The target is a TonB C-terminal domain-containing protein from Phyllobacteriaceae, possibly just one domain of it. The binding site combines a helix, nearby loops and the edge of a β-sheet.

Target sequence: MKRLLLGLAFLTAAMLPAHAAETDAEFAQRLHQHLMTVRADERVIAVARDASPSNVTVEFRLDPEGKVGKPKIVHSILSQDAQKAILAALGDLPPILLNGYVAEATYQLPLRLEYTEPVPPAAPAQ

The binder is a nanobody, numbered sequentially rather than by an antibody scheme.

Starting sequence: QVQLVESGGGLVQAGDSLRLSCAASGRTSSLIFMAWFRQAPGKEREFVAAIDIPVEIKYYADSVRGRFTISKDNAKNTVNLRMNSLKSEDTAIYYCAARDSRKSRFVTKEESYEYWGQGTQVTVSS

This is the structural model for those sequences.
Amino acid sequence: MKRLLLGLAFLTAAMLPAHAAETDAEFAQRLHQHLMTVRADERVIAVARDASPSNVTVEFRLDPEGKVGKPKIVHSILSQDAQKAILAALGDLPPILLNGYVAEATYQLPLRLEYTEPVPPAAPAQ
Amino acid sequence: QVQLVESGGGLVQAGDSLRLSCAASGRTSSLIFMAWFRQAPGKEREFVAAIDIPVEIKYYADSVRGRFTISKDNAKNTVNLRMNSLKSEDTAIYYCAARDSRKSRFVTKEESYEYWGQGTQVTVSS
């Protein structure tokens, strides 16, 4: 059984160059964009309204399924409550697709929070 | 076409701090990643930290997480490694490495790096 699977894996491995694996640089950009989606979380929007613009440095690991784990804020002037909101949003992010990428490292990346007042959808009473 | 020069090594006591610098010259505008590796006597060279130049995502080996900080100085084309809470097991020759190729599988593997400095000795006495 396992010997047949190795034979099948050998055939699929011969086809992989046509479906080129993601590079480290490509994964880094995709990881950054994945974390930046946290800016759409209502808890993070509330922080950005009160402290825009601001920068936080987040530190985290990726588990084997691509879930953000053990997030921490390393450098920030934000209040403890604001930091808790950001960490909760990071912890709620869906797993990132690893696509065979594995980095045995702790990541740090900057997260810039900016708030732009939405354009009103209608012309309400003044 | 890229030259890397490390500086800042020396002899320190356990618990001390030390700052290493890596100055890059030549065609540095194409660099994608810069990293620090180290080699202790009788051991293989191991990953310490890396920085993705465009996005500034930082990578740390677990053995140095929370103690070492990698950073870049864009004005000087310099990457620094601040080493706090040094231990005797941090004794090693520290090498700066860089690459401009996007074709790499792992940031933490030395074979991913094209350019290397000469190394700087760090010795931590107990």

At the outset, the binder's CDR1 and CDR3 meet target D24 and A25 at the start of the helix. CDR2 lies against target A28 and H32, while binder K58 and Y60 pair backbone to backbone with the strand carrying target T106 and Q108.

All structures and outcomes here are computed, and none has been confirmed by experiment. Each candidate is one mutation of the incumbent, the best design so far.

## Candidate 1: D52G

D52G, in CDR2, comes out behind the starting design in the prediction. The aspartate only grazes target A28, yet with glycine the complex cannot be placed reliably. Added backbone flexibility may unsettle the loop.

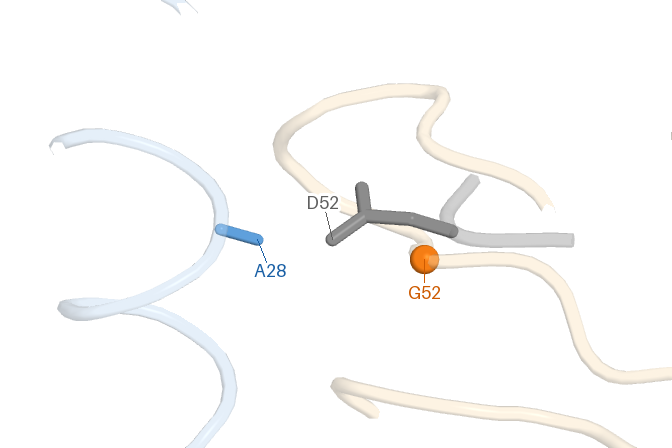
D52G near target A28, with the old side chain gray, the new one orange and target residues blue. In every panel, a dashed line is a polar contact in that particular model; some don't hold up in repeat predictions, and the text doesn't count them.

## Candidate 2: V107N

With V107N in CDR3, the prediction puts the candidate behind. The valine rests against target D24, and the asparagine version yields no dependable binding mode. A polar amide may be a poor substitute for this compact, nonpolar contact.

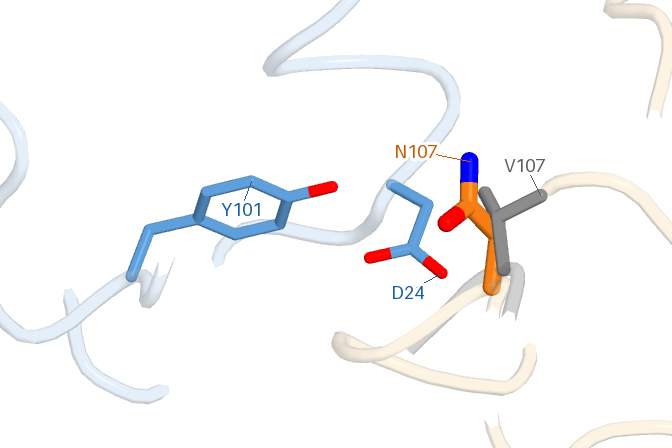
V107N beside target D24 and Y101.

## Candidate 3: Y59W

The CDR2 mutation Y59W comes out behind. The tyrosine packs against target A105 and Y107, between the binder residues that pair with the strand. Tryptophan leaves the docking uncertain, perhaps because its larger ring fits poorly.

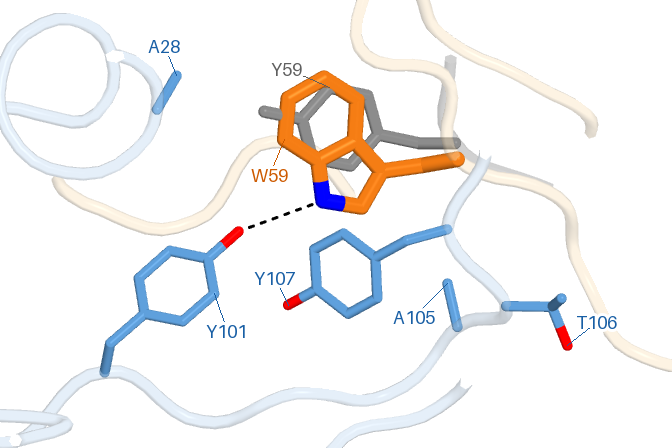
Y59W among target Y101, A105, T106 and Y107.

## Candidate 4: I57P

I57P, also in CDR2, falls behind in the prediction. The isoleucine bridges helix and sheet, touching target A28, H32 and L109. Proline gives no trustworthy complex; it probably fills less of this space and distorts the neighbouring strand pairing.

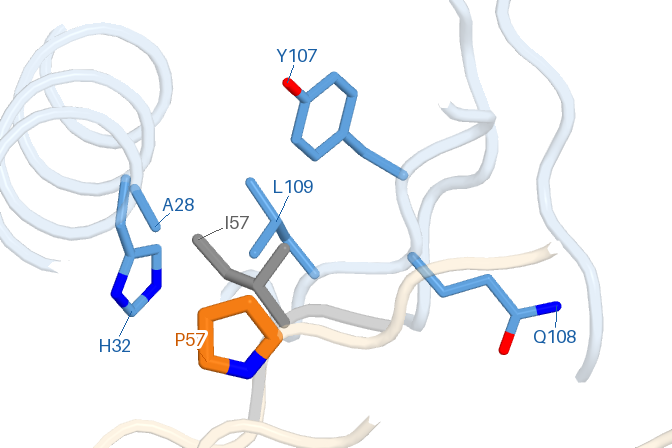
I57P near target A28, H32 and L109.

## Candidate 5: T108S

T108S removes a methyl group in CDR3 and comes out behind. The threonine merely brushes target E104 and A105, so its contacts do not explain why the serine version cannot be positioned with confidence.

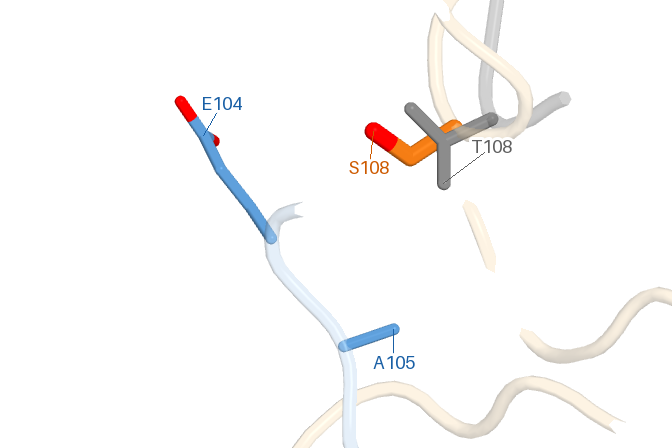
T108S next to target E104 and A105.

## Candidate 6: R105D

Reversing a CDR3 charge with R105D puts the candidate behind. The arginine lies lightly against target A21, D24, G100 and Y101, and the modelled arrangement becomes unreliable with aspartate. Repulsion from target D24 could contribute, as could the shorter reach.

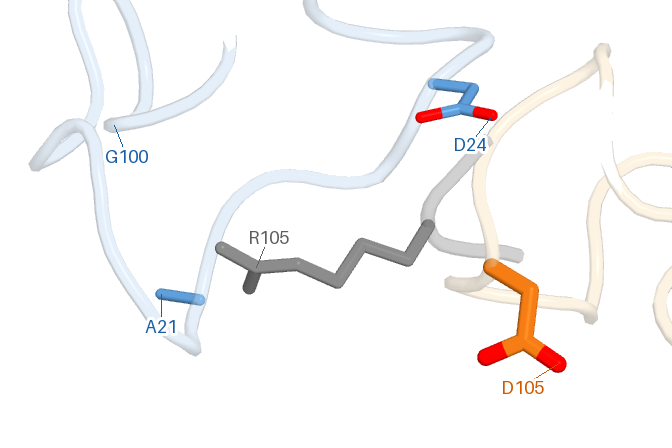
R105D near target A21, D24 and G100.

## Candidate 7: F33R

F33R, in CDR1, comes out behind in the prediction. The phenylalanine covers target D24 and A25, whereas arginine produces no convincing complex. Despite the nearby acid, a flat hydrophobic surface seems more useful here than a positive charge.

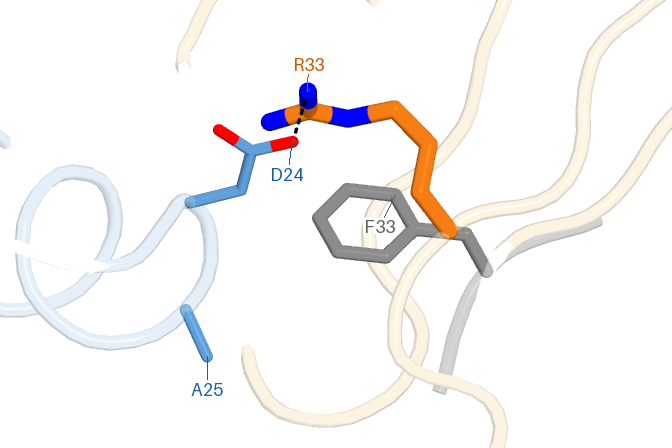
F33R facing target D24 and A25.

## Candidate 8: Y59E

The prediction places Y59E behind the incumbent. Glutamate removes the ring that meets target A105 and Y107, and no firm docking emerges. Together with Y59W, this suggests that both the size and the aromatic character of tyrosine matter.

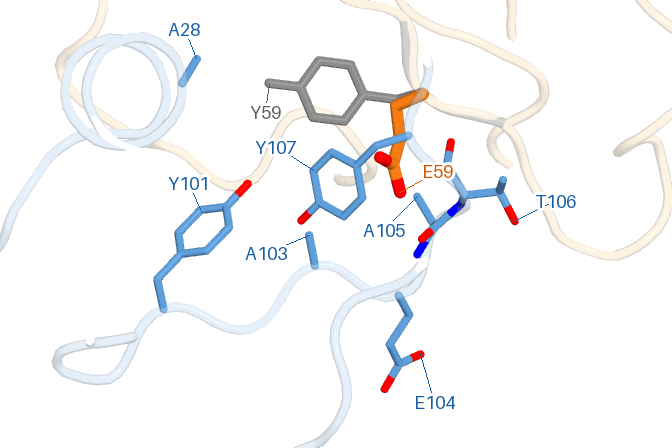
Y59E laid onto the earlier design's pose, near target A105 and Y107.

## Candidate 9: V107Y

V107Y comes out behind as well. A bulky ring replaces the valine against target D24, and the binder's placement becomes doubtful. Since asparagine also trails, the position appears to prefer a small hydrophobic side chain.

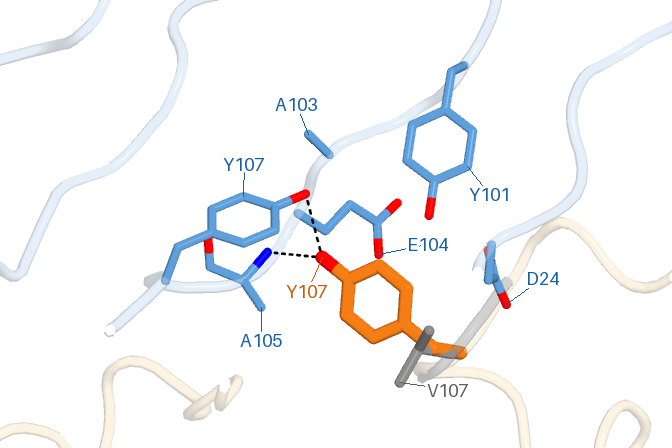
V107Y among target D24, Y101, A105 and Y107.

## Candidate 10: R105K

R105K keeps the positive charge and lands behind in the prediction. Lysine, like aspartate, gives no reliable complex, so charge alone seems insufficient. Arginine's guanidinium group may matter, although its faint contacts around target A21 and G100 offer little explanation.

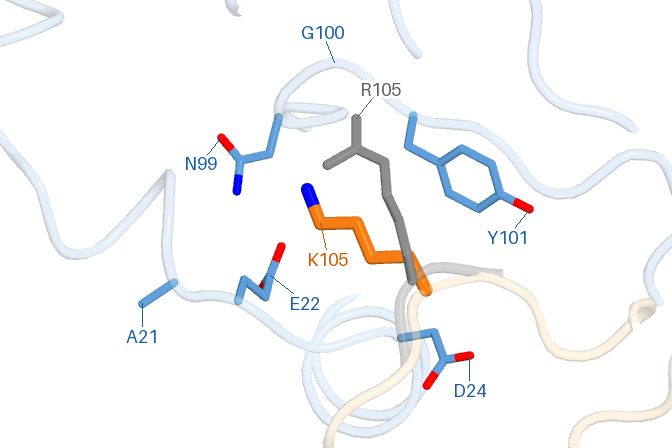
R105K near target A21, D24, G100 and Y101.

## Candidate 11: R102D

R102D, in CDR3, comes out far ahead in the prediction and becomes the incumbent. The arginine hardly reaches target T23. The aspartate packs against target T23 and A25, hydrogen bonding to T23 and to the backbone of A25. A helix's first turn exposes backbone NH groups and carries partial positive charge, which plausibly suits a carboxylate.

The surrounding loop adjusts too. Binder K103 and S104 gain hydrogen bonds to the backbones of target D24 and E22, respectively. Binder F106 picks up target Y101 but loses its backbone bond to D24.

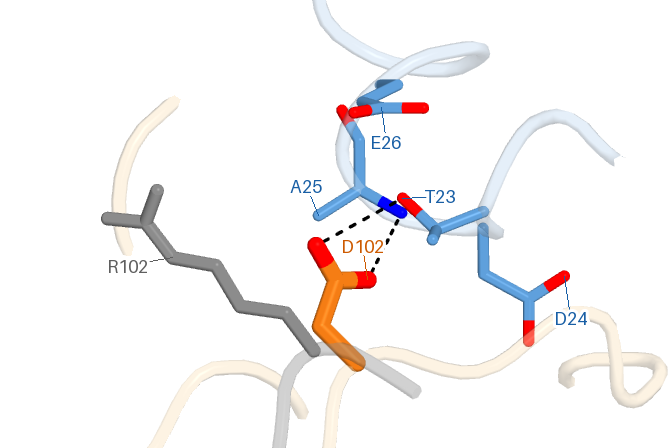
R102D beside target T23, D24, A25 and E26.

## Candidate 12: D102N

D102N comes out behind the new incumbent, so the aspartate stays. Asparagine still touches target T23, but loses the hydrogen bonds and the packing on A25. Because the side chains are similar in shape, the charged acceptor is probably what the helix end favors.

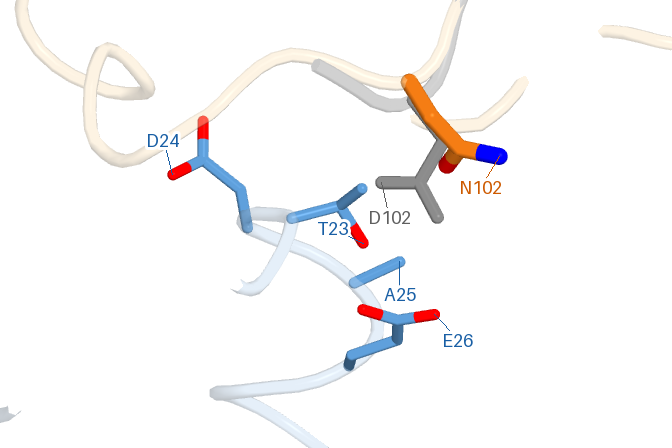
D102N beside target T23, D24, A25 and E26.

## Candidate 13: T108K

With T108K, the candidate comes out far behind. Lysine turns the threonine's marginal contact into a salt bridge with target E104, and CDR2 gains packing on target A28 and Q108. However, the bonds from binder K103 and S104 disappear, along with the contact between binder F106 and target Y101.

The salt bridge may come at the cost of CDR3's fit. With serine also behind, threonine could be helping to shape that loop.

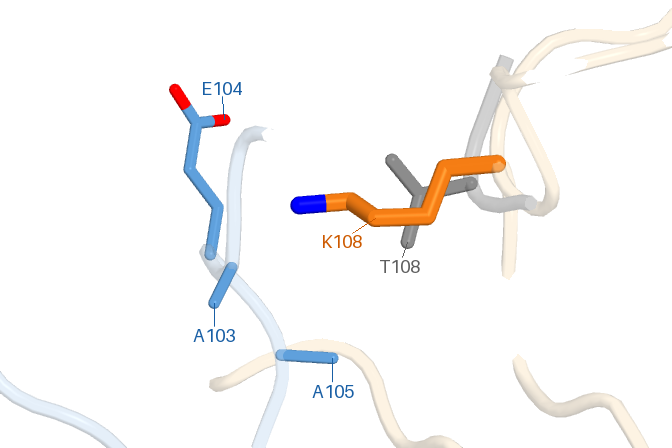
T108K next to target A103, E104 and A105.

## Candidate 14: D52Y

The prediction puts D52Y ahead, and it joins R102D in the incumbent. Where aspartate skims target A25 and A28, tyrosine packs against both and reaches Q29, with which it also forms a hydrogen bond. The small alanines apparently leave room for a ring, which glycine could not supply either.

In CDR3, the backbones of binder F106 and V107 now bond to target D24, and binder R105 bonds to the backbone of target G100. Binder F106 loses its packing on target Y101 and V102.

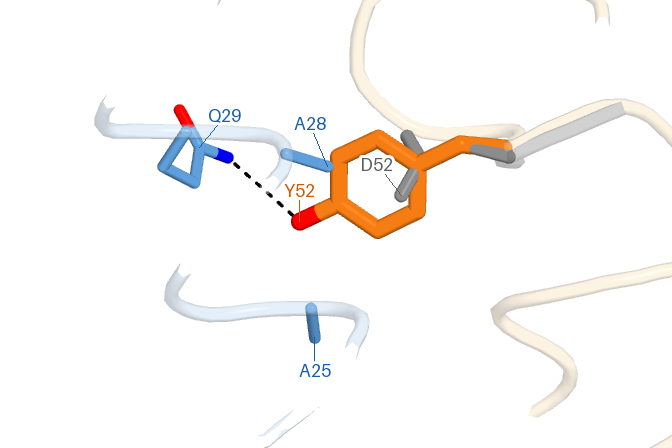
D52Y against target A25, A28 and Q29.

## Candidate 15: V55Y

V55Y, in CDR2, comes out about level with the incumbent and is not kept. Tyrosine retains the valine's contact with target H32 and adds Q29, while binder R105 loses its bond to target G100. These changes may offset each other.

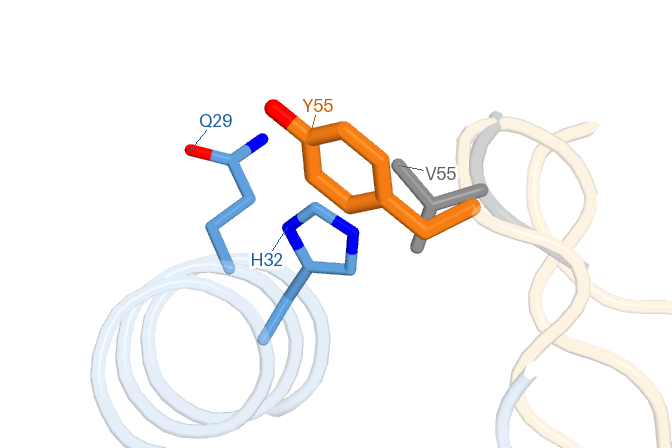
V55Y beside target Q29 and H32.

## Candidate 16: F106R

F106R, in CDR3, comes out ahead in the prediction and is kept. Arginine preserves the backbone bond to target D24, packs on target V102 and forms a salt bridge with target E104. Its long stem and charged tip seem suited to these adjacent nonpolar and acidic residues. Unlike T108K, it reaches that glutamate while CDR3 keeps its hold on the helix.

Binder S104 adds a hydrogen bond to target D24, and binder R105 swaps its backbone partner from target G100 to A21. Binder D102 now lies near target E26, a possible source of repulsion.

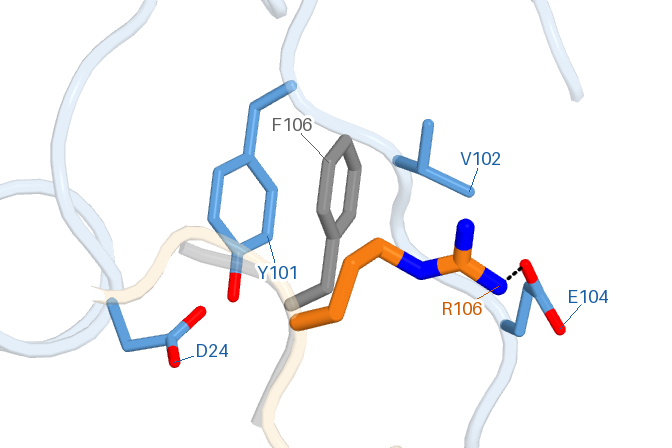
F106R near target D24, Y101, V102 and E104.

## What the target favors

The best design carries R102D, D52Y and F106R. It comes out far ahead of the start in the prediction, with a confidently modelled interface.

Final sequence: QVQLVESGGGLVQAGDSLRLSCAASGRTSSLIFMAWFRQAPGKEREFVAAIYIPVEIKYYADSVRGRFTISKDNAKNTVNLRMNSLKSEDTAIYYCAARDSDKSRRVTKEESYEYWGQGTQVTVSS

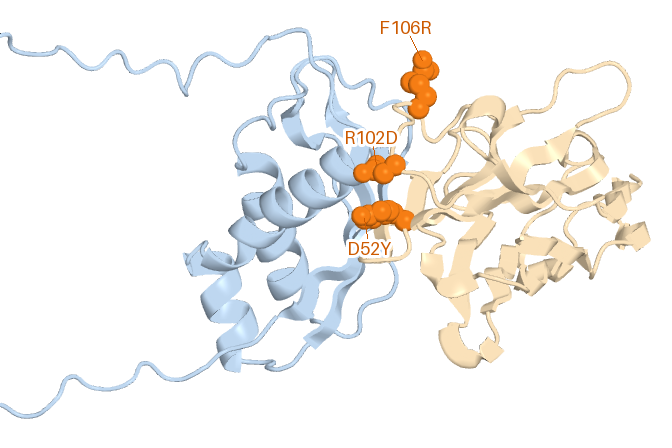
The final complex, with the target pale blue, the binder pale orange and side chains that differ from the start as orange spheres.

The predictions favor a binder that surrounds the start of the target helix. Binder D102 supplies a short acidic side chain there, while binder R99 forms a salt bridge with target D24 and binder S104, R106 and V107 hydrogen bond to it. Aromatic rings at binder 33 and 52 cover the helix face, and arginine at binder 106 reaches target E104.

At the sheet, the modelled interface rests on backbone pairing by binder K58 and Y60, hydrophobic packing by I57 and a tyrosine at 59. Binder framework residues D62 and R65 complement target R61 and E59, though these pairs are not varied.

The predictions also favor keeping binder R105, V107 and T108, where even modest substitutions fall behind. On the binder, they argue against glycine at 52, proline at 57, arginine at 33, tryptophan or glutamate at 59, and any new salt bridge that costs CDR3 its existing hydrogen bonds.